# A nanobody against the ribonuclease P protein component

A helical phenylalanine, lying near a histidine and the C-terminal tail, marks this site on the ribonuclease P protein component from Candidatus Uhrbacteria. Ribonuclease P is the enzyme that trims the 5′ ends of precursor tRNAs. All structures and binding outcomes here are computed predictions, and none comes from an experiment.

Target: MLSAENRLRKKKDFEILFAKGKNVFDTLYGVRFRKNMLPVSRFAFVVGTKVSKSAVVRNRIRRRLREIIRHRIFSLESGYDVAFIARVEAKNASFHVLEERMDALLKKTPFLKKDV

Starting nanobody: QVQLQESGGGLVQAGGSLRLSCAASGRTYGIDNMGWFRQAPGKEREFVAAINRSRGSTKYVDSVKGRFTISRDNSKNTVYLEMNSLKPEDTAVYYCGAGYGGRGVVTNEKRYNYWGQGTQVTVSS

Backbone model:
């Protein structure tokens, strides 16, 4: 589970993110991101009804994406507000495929740390 | 969900050689970095060597450069540490670590999600 300080929750913060944030896309996901003025990064996981009409299915996808990001939290830069947005193609993806495509997506963003 | 099993430690005379192995099992997909850390009695655990799966790049602490070689067999999910010209100051418990993500080699132990039990290396003078 992501710690509370790493959760993007407030409606106002979402609105700013979607109005002014930058986009990167992958087969399974979009990601919207923007620098914030905080010492931490905050993450949201958006799974809309066009992905699945089942709330149970949508919640399972969110939980899996949250776990994938939690495992990588120390590999991500601080100071970003980020929303990961599931595309329809994510509905039936295995956990393995969800991870693979997330790693590919993150490599296209400025908030994946550059290592030595 | 990932288990790491180290092997290959032991007692060796100064100038000798050992080869450590670390086999990863379980849900290993997404593991991109593997490395070795060591801890001598009464000291903090220190970075020794690491390898990045995706790029094949390596990093070593200065004190082992030219003597230790890290390598990986991806088909076996295993990393090796070839230790040559061993010195008494190399005496420590050697831990294997594994982690997700990154663009290159990870030397910061906080970035490692899983750890083995450790294997003792003792180098007598």
């Amino acid at each position: 589970m992501l710690s509370a300080e790493n959760r993007l929750r407030k409606k106002k913060d979402f609105e700013i993110l979607f109005a002014k944030g930058k986009n990167v896309f992958d087969t399974l996901y979009g990601v919207r991101f923007r620098k914030n003025m905080l010492p931490v990064s905050r993450f949201a996981f958006v799974v809309g009804t066009k992905v699945s009409k089942s709330a149970v299915v949508r919640n399972r996808i969110r939980r899996r994406l949250r776990e994938i990001i939690r495992h990588r939290i120390f590999s991500l830069e601080s100071g970003y507000d980020v929303a990961f947005i599931a595309r329809v193609e994510a509905k039936n993806a295995s956990f393995h495929v969800l991870e693979e495509r997330m790693d590919a997506l993150l490599k296209k963003t400025p908030f994946l740390k550059k290592d030595v | 969900q990932v288990q790491l099993q180290e092997s290959g430690g032991g007692l060796v005379q100064a100038g000798g050689s050992l080869r450590l192995s670390c086999a990863a099992s379980g849900r290993t997909y997404g593991i991109d970095n593997m490395g070795w850390f060591r801890q001598a009695p009464g000291k903090e655990r220190e970075f020794v060597a690491a390898i990045n799966r995706s790029r094949g790049s390596t990093k070593y602490v200065d004190s082992v450069k030219g003597r230790f070689t890290i390598s990986r067999d991806n088909s076996k999910n295993t990393v090796y540490l070839e230790m040559n010209s061993l010195k008494p100051e190399d005496t420590a418990v050697y831990y294997c670590g594994a982690g997700y993500g990154g663009r290159g080699v990870v030397t910061n132990e906080k970035r490692y999600n899983y750890w083995g039990q450790g294997t003792q290396v003792t180098v007598s003078s």

Residues are numbered sequentially along each chain, without an antibody numbering scheme. Each mutant is made from, and compared with, the template, meaning the best design so far.

## Tyr100Asp

Tyr100, in the nanobody's CDR3 loop, rests against the target's His71 and Arg72. With aspartate there, predicted affinity falls sharply, and no reliable binding pose emerges. A short carboxylate probably cannot replace the ring's packing, and the target's nearby Glu99 and Asp103 may repel it.

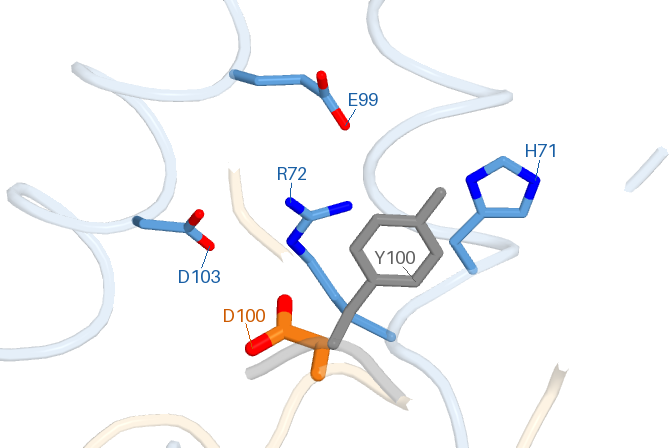
Tyr100Asp overlaid on the template's pose, with the old side chain gray, the new one orange, and target His71, Arg72, Glu99 and Asp103 blue. In every panel, a dashed line is a polar contact in that particular model; a bond that most other predictions lack is treated as absent in the text.

## Gly102Lys + Arg103Asn + Arg111Asp

In CDR3, Gly102 grazes the target, while Arg103 hydrogen-bonds to the backbone of its Lys107, Thr109 and Leu112. Arg111 lies against target Phe74 and Ser75 and forms a salt bridge with Asp115. This mutant ranks far worse and cannot be placed with confidence. Reversing the charge opposite Asp115 is a plausible cause, though the three effects cannot be separated.

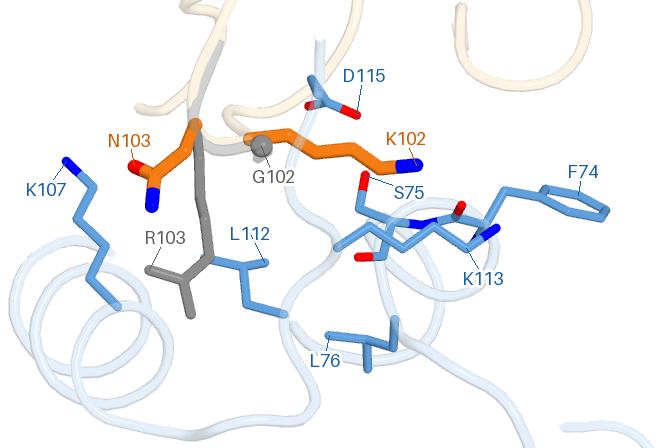
Arg103Asn and Gly102Lys on the template's pose, near target Lys107, Leu112, Lys113 and Asp115.

## Tyr100Asp + Arg111Val

This pair replaces both the ring on target His71 and Arg72 and the arginine paired with target Asp115. The result is a much poorer predicted binder, with no dependable pose. Tyr100Asp is damaging enough alone, so we learn little about valine, although it cannot form a salt bridge.

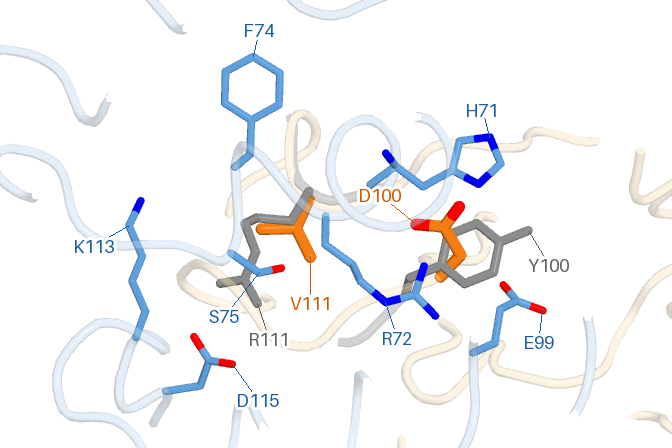
Tyr100Asp and Arg111Val on the template's pose, near target His71, Arg72, Phe74 and Asp115.

## Asn52Arg + Asn113Ser

Asn52 in CDR2 has no stable target contact, whereas Asn113 in CDR3 hydrogen-bonds to the backbone of target His71. Together the substitutions are predicted to be strongly deleterious, leaving the pose uncertain. Serine may be too short to engage His71, or the bulky arginine may disturb neighbouring loops.

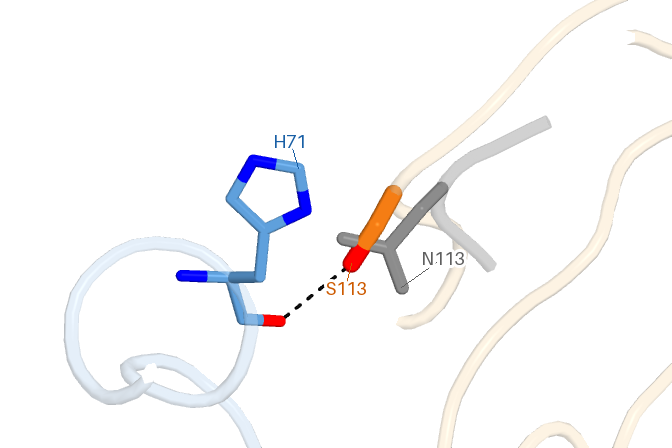
Asn113Ser beside target His71.

## Tyr100Ser

A small, neutral side chain now replaces the tyrosine lying on target His71 and Arg72. The mutant is expected to be a much weaker binder, and it finds no convincing pose. Since serine and aspartate both fare badly, loss of the aromatic ring is a likelier explanation than charge alone.

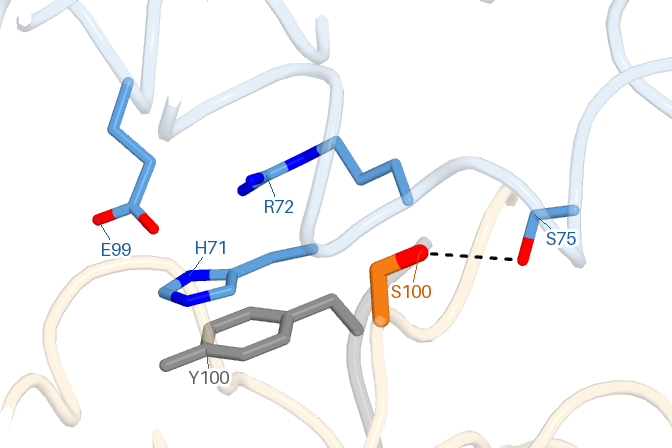
Tyr100Ser with target His71, Arg72, Ser75 and Glu99.

## Gly30Ile + Tyr100Asp + Arg103Leu

Gly30 in CDR1 brushes target Arg72 and Asp103, Tyr100 covers His71 and Arg72, and Arg103 runs along the target's tail. Changing all three ranks far worse, with no trustworthy complex to inspect. Tyr100Asp could account for that by itself, which leaves the other two unjudged.

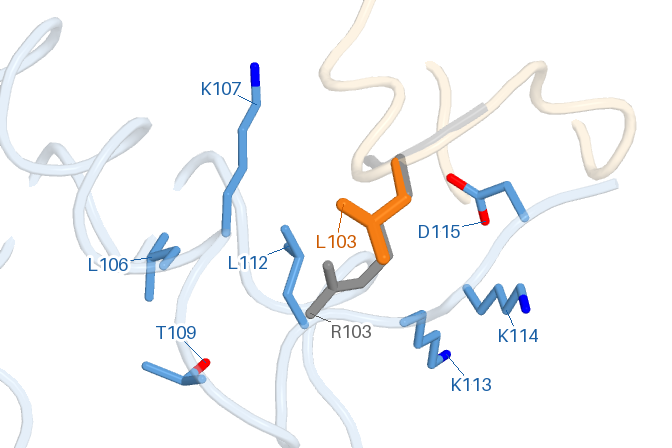
Arg103Leu on the template's pose, near target Lys107, Thr109, Leu112 and Asp115.

## Val105Glu

Val105 in CDR3 makes a main-chain hydrogen bond with the backbone of the target's last residue, Val116. Predicted affinity falls steeply with glutamate, and the pose becomes unreliable. That bond does not explain the result, since glutamate has the same backbone. Repulsion from target Asp115 or the terminal carboxylate is one possibility.

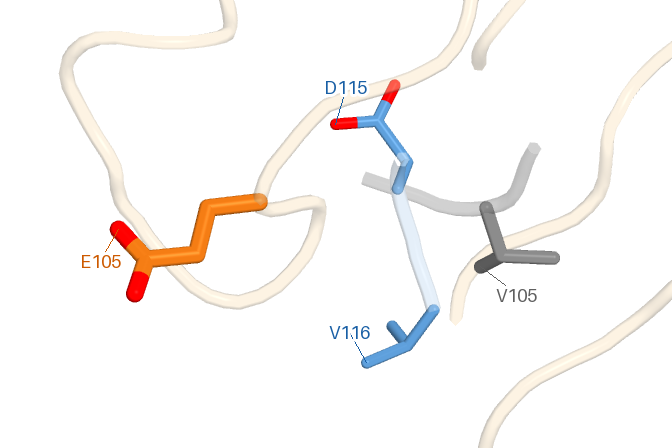
Val105Glu on the template's pose, beside target Asp115 and Val116.

## Tyr29Ser + Gly30Ser + Arg103Thr

In CDR1, Tyr29 leans on target His96 and Gly30 skims Arg72 and Asp103. In CDR3, Arg103 bonds to the target's backbone and lies along Leu112, Lys113 and Lys114. The mutant is a better predicted binder and becomes the template.

Ser29 now hydrogen-bonds to target His96, and Ser30 both bonds to and rests on Glu99. Thr103 gives up arginine's long reach but still contacts target Leu112 and makes hydrogen bonds with Asp115. Small hydroxyl-bearing side chains seem to suit these close polar partners, though no single substitution can take the credit.

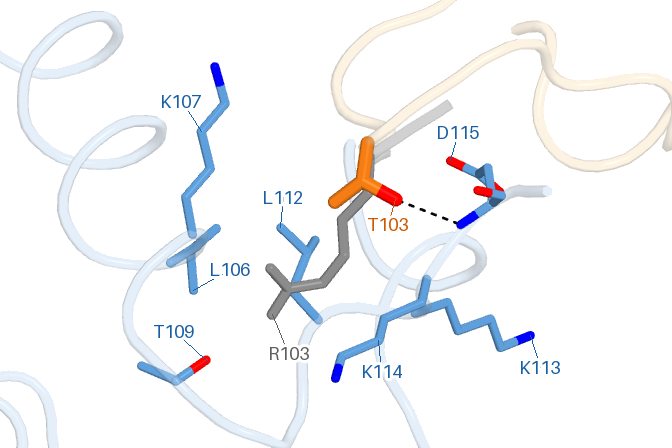
Arg103Thr with target Lys107, Thr109, Leu112, Lys113, Lys114 and Asp115.

## Gly101Leu + Asn113Pro

Gly101 in CDR3 makes no lasting contact, and Asn113 bonds to the backbone of target His71. Predicted affinity rises, so both substitutions are carried forward.

Leu101 settles among target Arg72, Ser75, Asp103 and Leu112. Pro113 sits against His71, which also gains packing and a hydrogen bond from the nanobody's Tyr114, while Thr103 loses touch with Leu112. Leucine probably fills space that glycine leaves empty, and proline may stiffen the base of the loop. Either or both could help.

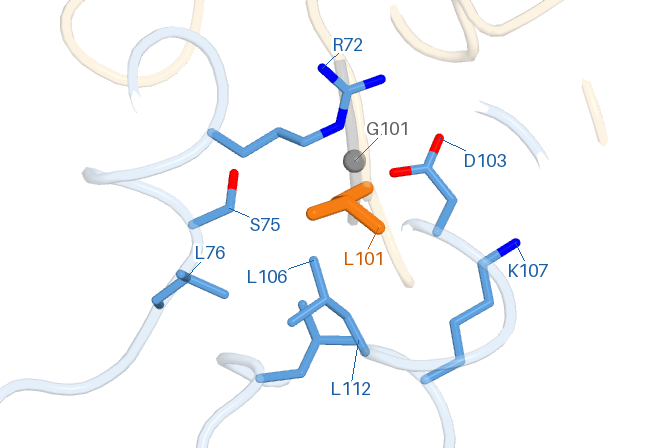
Gly101Leu among target Arg72, Ser75, Asp103, Leu106 and Leu112.

## Ser29Gly

Ser29 hydrogen-bonds to target His96. Removing its side chain is predicted to be neutral, and the template keeps serine. Glycine hardly reaches His96, and a bond from the nanobody's Lys59 to the backbone of target Val116 also disappears, so neither interaction looks essential.

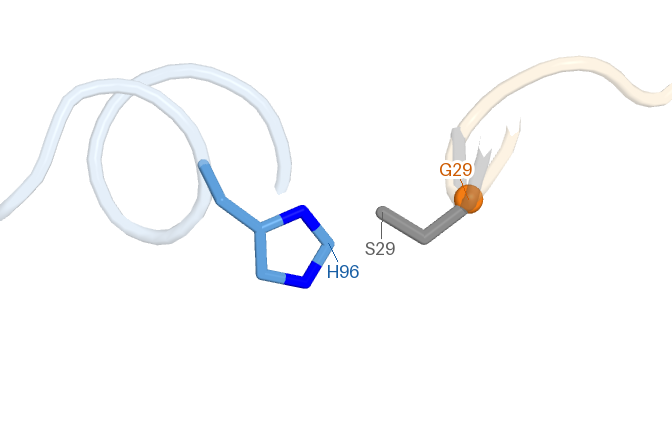
Ser29Gly beside target His96.

## Arg53Leu

Arg53 sits in CDR2 without any persistent target contact. The leucine mutant ranks better and is the new template. Leu53 makes no stable contact either, but Thr103 regains its packing against target Leu112, and the backbone of Gly104 bonds to Asp115. The benefit is presumably indirect, perhaps through the way CDR2 supports CDR3.

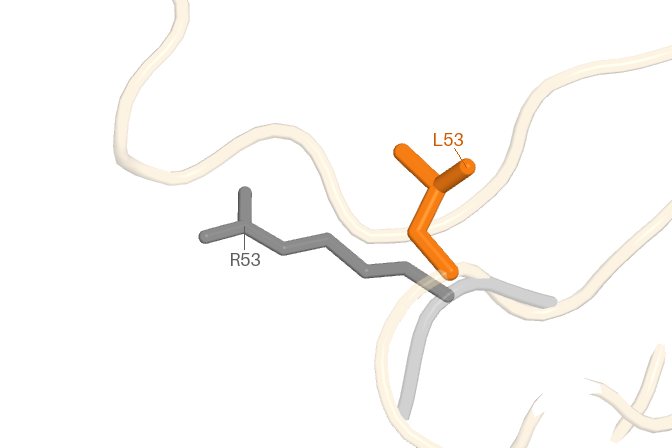
Arg53Leu, with no target residue close enough to draw.

## Ser29Leu + Asn33Thr + Leu101Gly

Ser29 bonds to target His96, while Asn33, also in CDR1, has no regular partner on the target. Leu101 nestles among target Arg72, Ser75, Asp103, Leu106 and Leu112. This combination is a poorer predicted binder and is set aside.

Leu29 lies against His96, Thr33 still lacks a partner, and Gly101 makes only glancing contact. Also lost are the bonds from Lys59 to target Val116 and from Tyr100 to target Glu99, along with Tyr114's packing against His71. Emptying the space around Leu101 seems the likeliest cost.

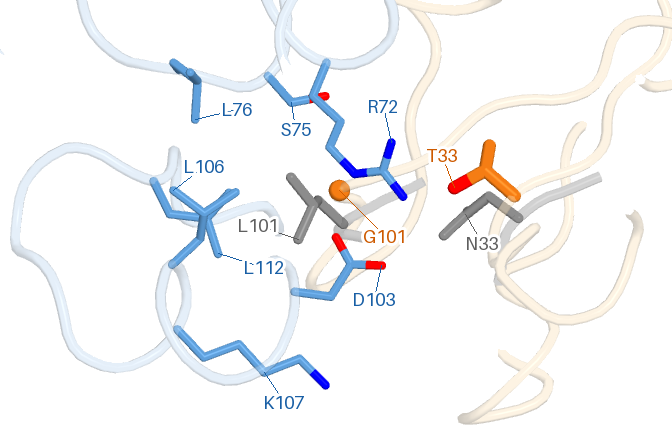
Leu101Gly and Asn33Thr, with target Arg72, Ser75, Asp103, Leu106 and Leu112.

## Arg27Lys + Arg111Gln

Arg27 in CDR1 rests on target Phe95. Arg111 touches target Phe74, hydrogen-bonds to Ser75 and pairs with Asp115. The double mutant is expected to be a far weaker binder and has no well-defined pose. Lysine preserves a positive charge whereas glutamine removes one, so suspicion falls on the salt bridge, although neither substitution is tested alone.

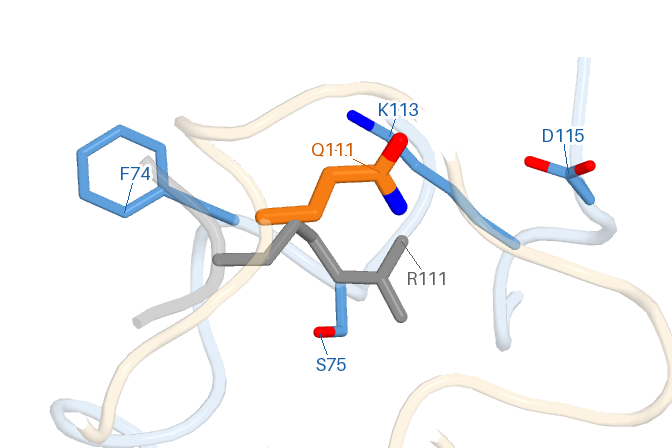
Arg111Gln with target Phe74, Ser75, Lys113 and Asp115.

## Ser29Phe + Pro113Gly

Each old residue meets a target histidine, Ser29 bonding to His96 and Pro113 abutting His71. Predicted affinity falls heavily, and the complex cannot be modelled reliably. Position 29 accommodates a tyrosine ring in the starting design, so the more probable culprit is glycine, which removes packing and may loosen CDR3.

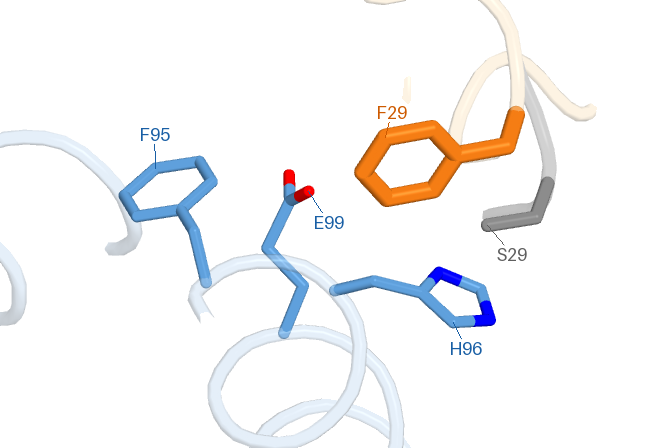
Ser29Phe near target Phe95, His96 and Glu99.

## Leu101Gly

The only change here is to Leu101, which contacts target Arg72, Ser75, Asp103, Leu106 and Leu112. It is predicted to be strongly deleterious. Glycine merely grazes target Ser75, Leu112 and Asp115, and Tyr100 loses its hydrogen bond to Glu99 while Ser30 gains one.

This isolates the value of the leucine, most likely as packing between the target's helices and tail. The milder loss with Ser29Leu + Asn33Thr + Leu101Gly suggests that one or both of those companions partly compensate.

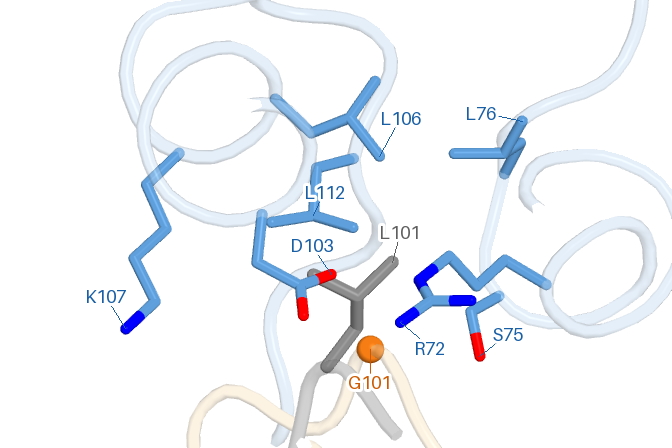
Leu101Gly among target Arg72, Ser75, Asp103, Leu106 and Leu112.

## Ser30Arg + Leu101Tyr + Arg111Gly

Ser30 lies against target Glu99, Leu101 sits between the helices and tail, and Arg111 links target Phe74 and Ser75 with Asp115. The mutant ranks far worse and yields no credible pose, so the template stands. Tyrosine may be too large for leucine's place, arginine may crowd CDR1, and glycine cannot keep the salt bridge. Their shares are unknown.

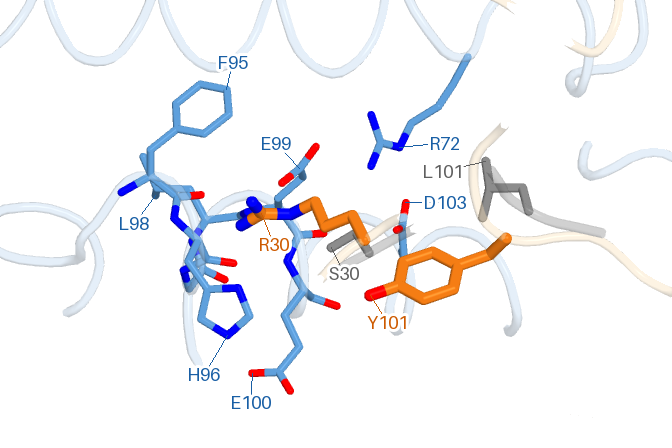
Leu101Tyr and Ser30Arg on the template's pose, near target Arg72, His96, Glu99 and Asp103.

## The final design and what the target favors

The best design carries Tyr29Ser + Gly30Ser + Arg53Leu + Gly101Leu + Arg103Thr + Asn113Pro. It is a far better predicted binder than the starting nanobody, and its interface is modelled with confidence.

Final nanobody: QVQLQESGGGLVQAGGSLRLSCAASGRTSSIDNMGWFRQAPGKEREFVAAINLSRGSTKYVDSVKGRFTISRDNSKNTVYLEMNSLKPEDTAVYYCGAGYLGTGVVTNEKRYPYWGQGTQVTVSS

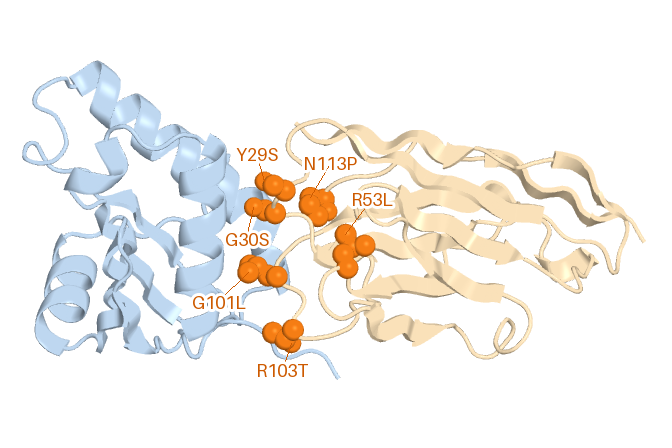
The final complex, with the target pale blue, the nanobody pale orange and side chains that differ from the start as orange spheres.

The predictions favor a CDR3 that spans the target's helices and tail. The clearest evidence, from single substitutions, supports an aromatic ring at nanobody position 100 against target His71 and Arg72, and a leucine at 101 reaching Leu106 and Leu112. Valine is also preferred to glutamate at 105, and leucine to arginine at 53, just off the interface.

Evidence from combined substitutions is less direct. It favors arginine at 111, across target Phe74 and Ser75 and paired with Asp115, proline at 113 against His71, and threonine at 103 along the tail. In CDR1, serines at 29 and 30 suit target His96 and Glu99, although glycine serves about as well at 29.

The predictions argue against shrinking Tyr100 or Leu101, placing an acid at 100 or 105 near the target's own carboxylates, and, less certainly, removing the charge of Arg111 or putting serine or glycine at 113.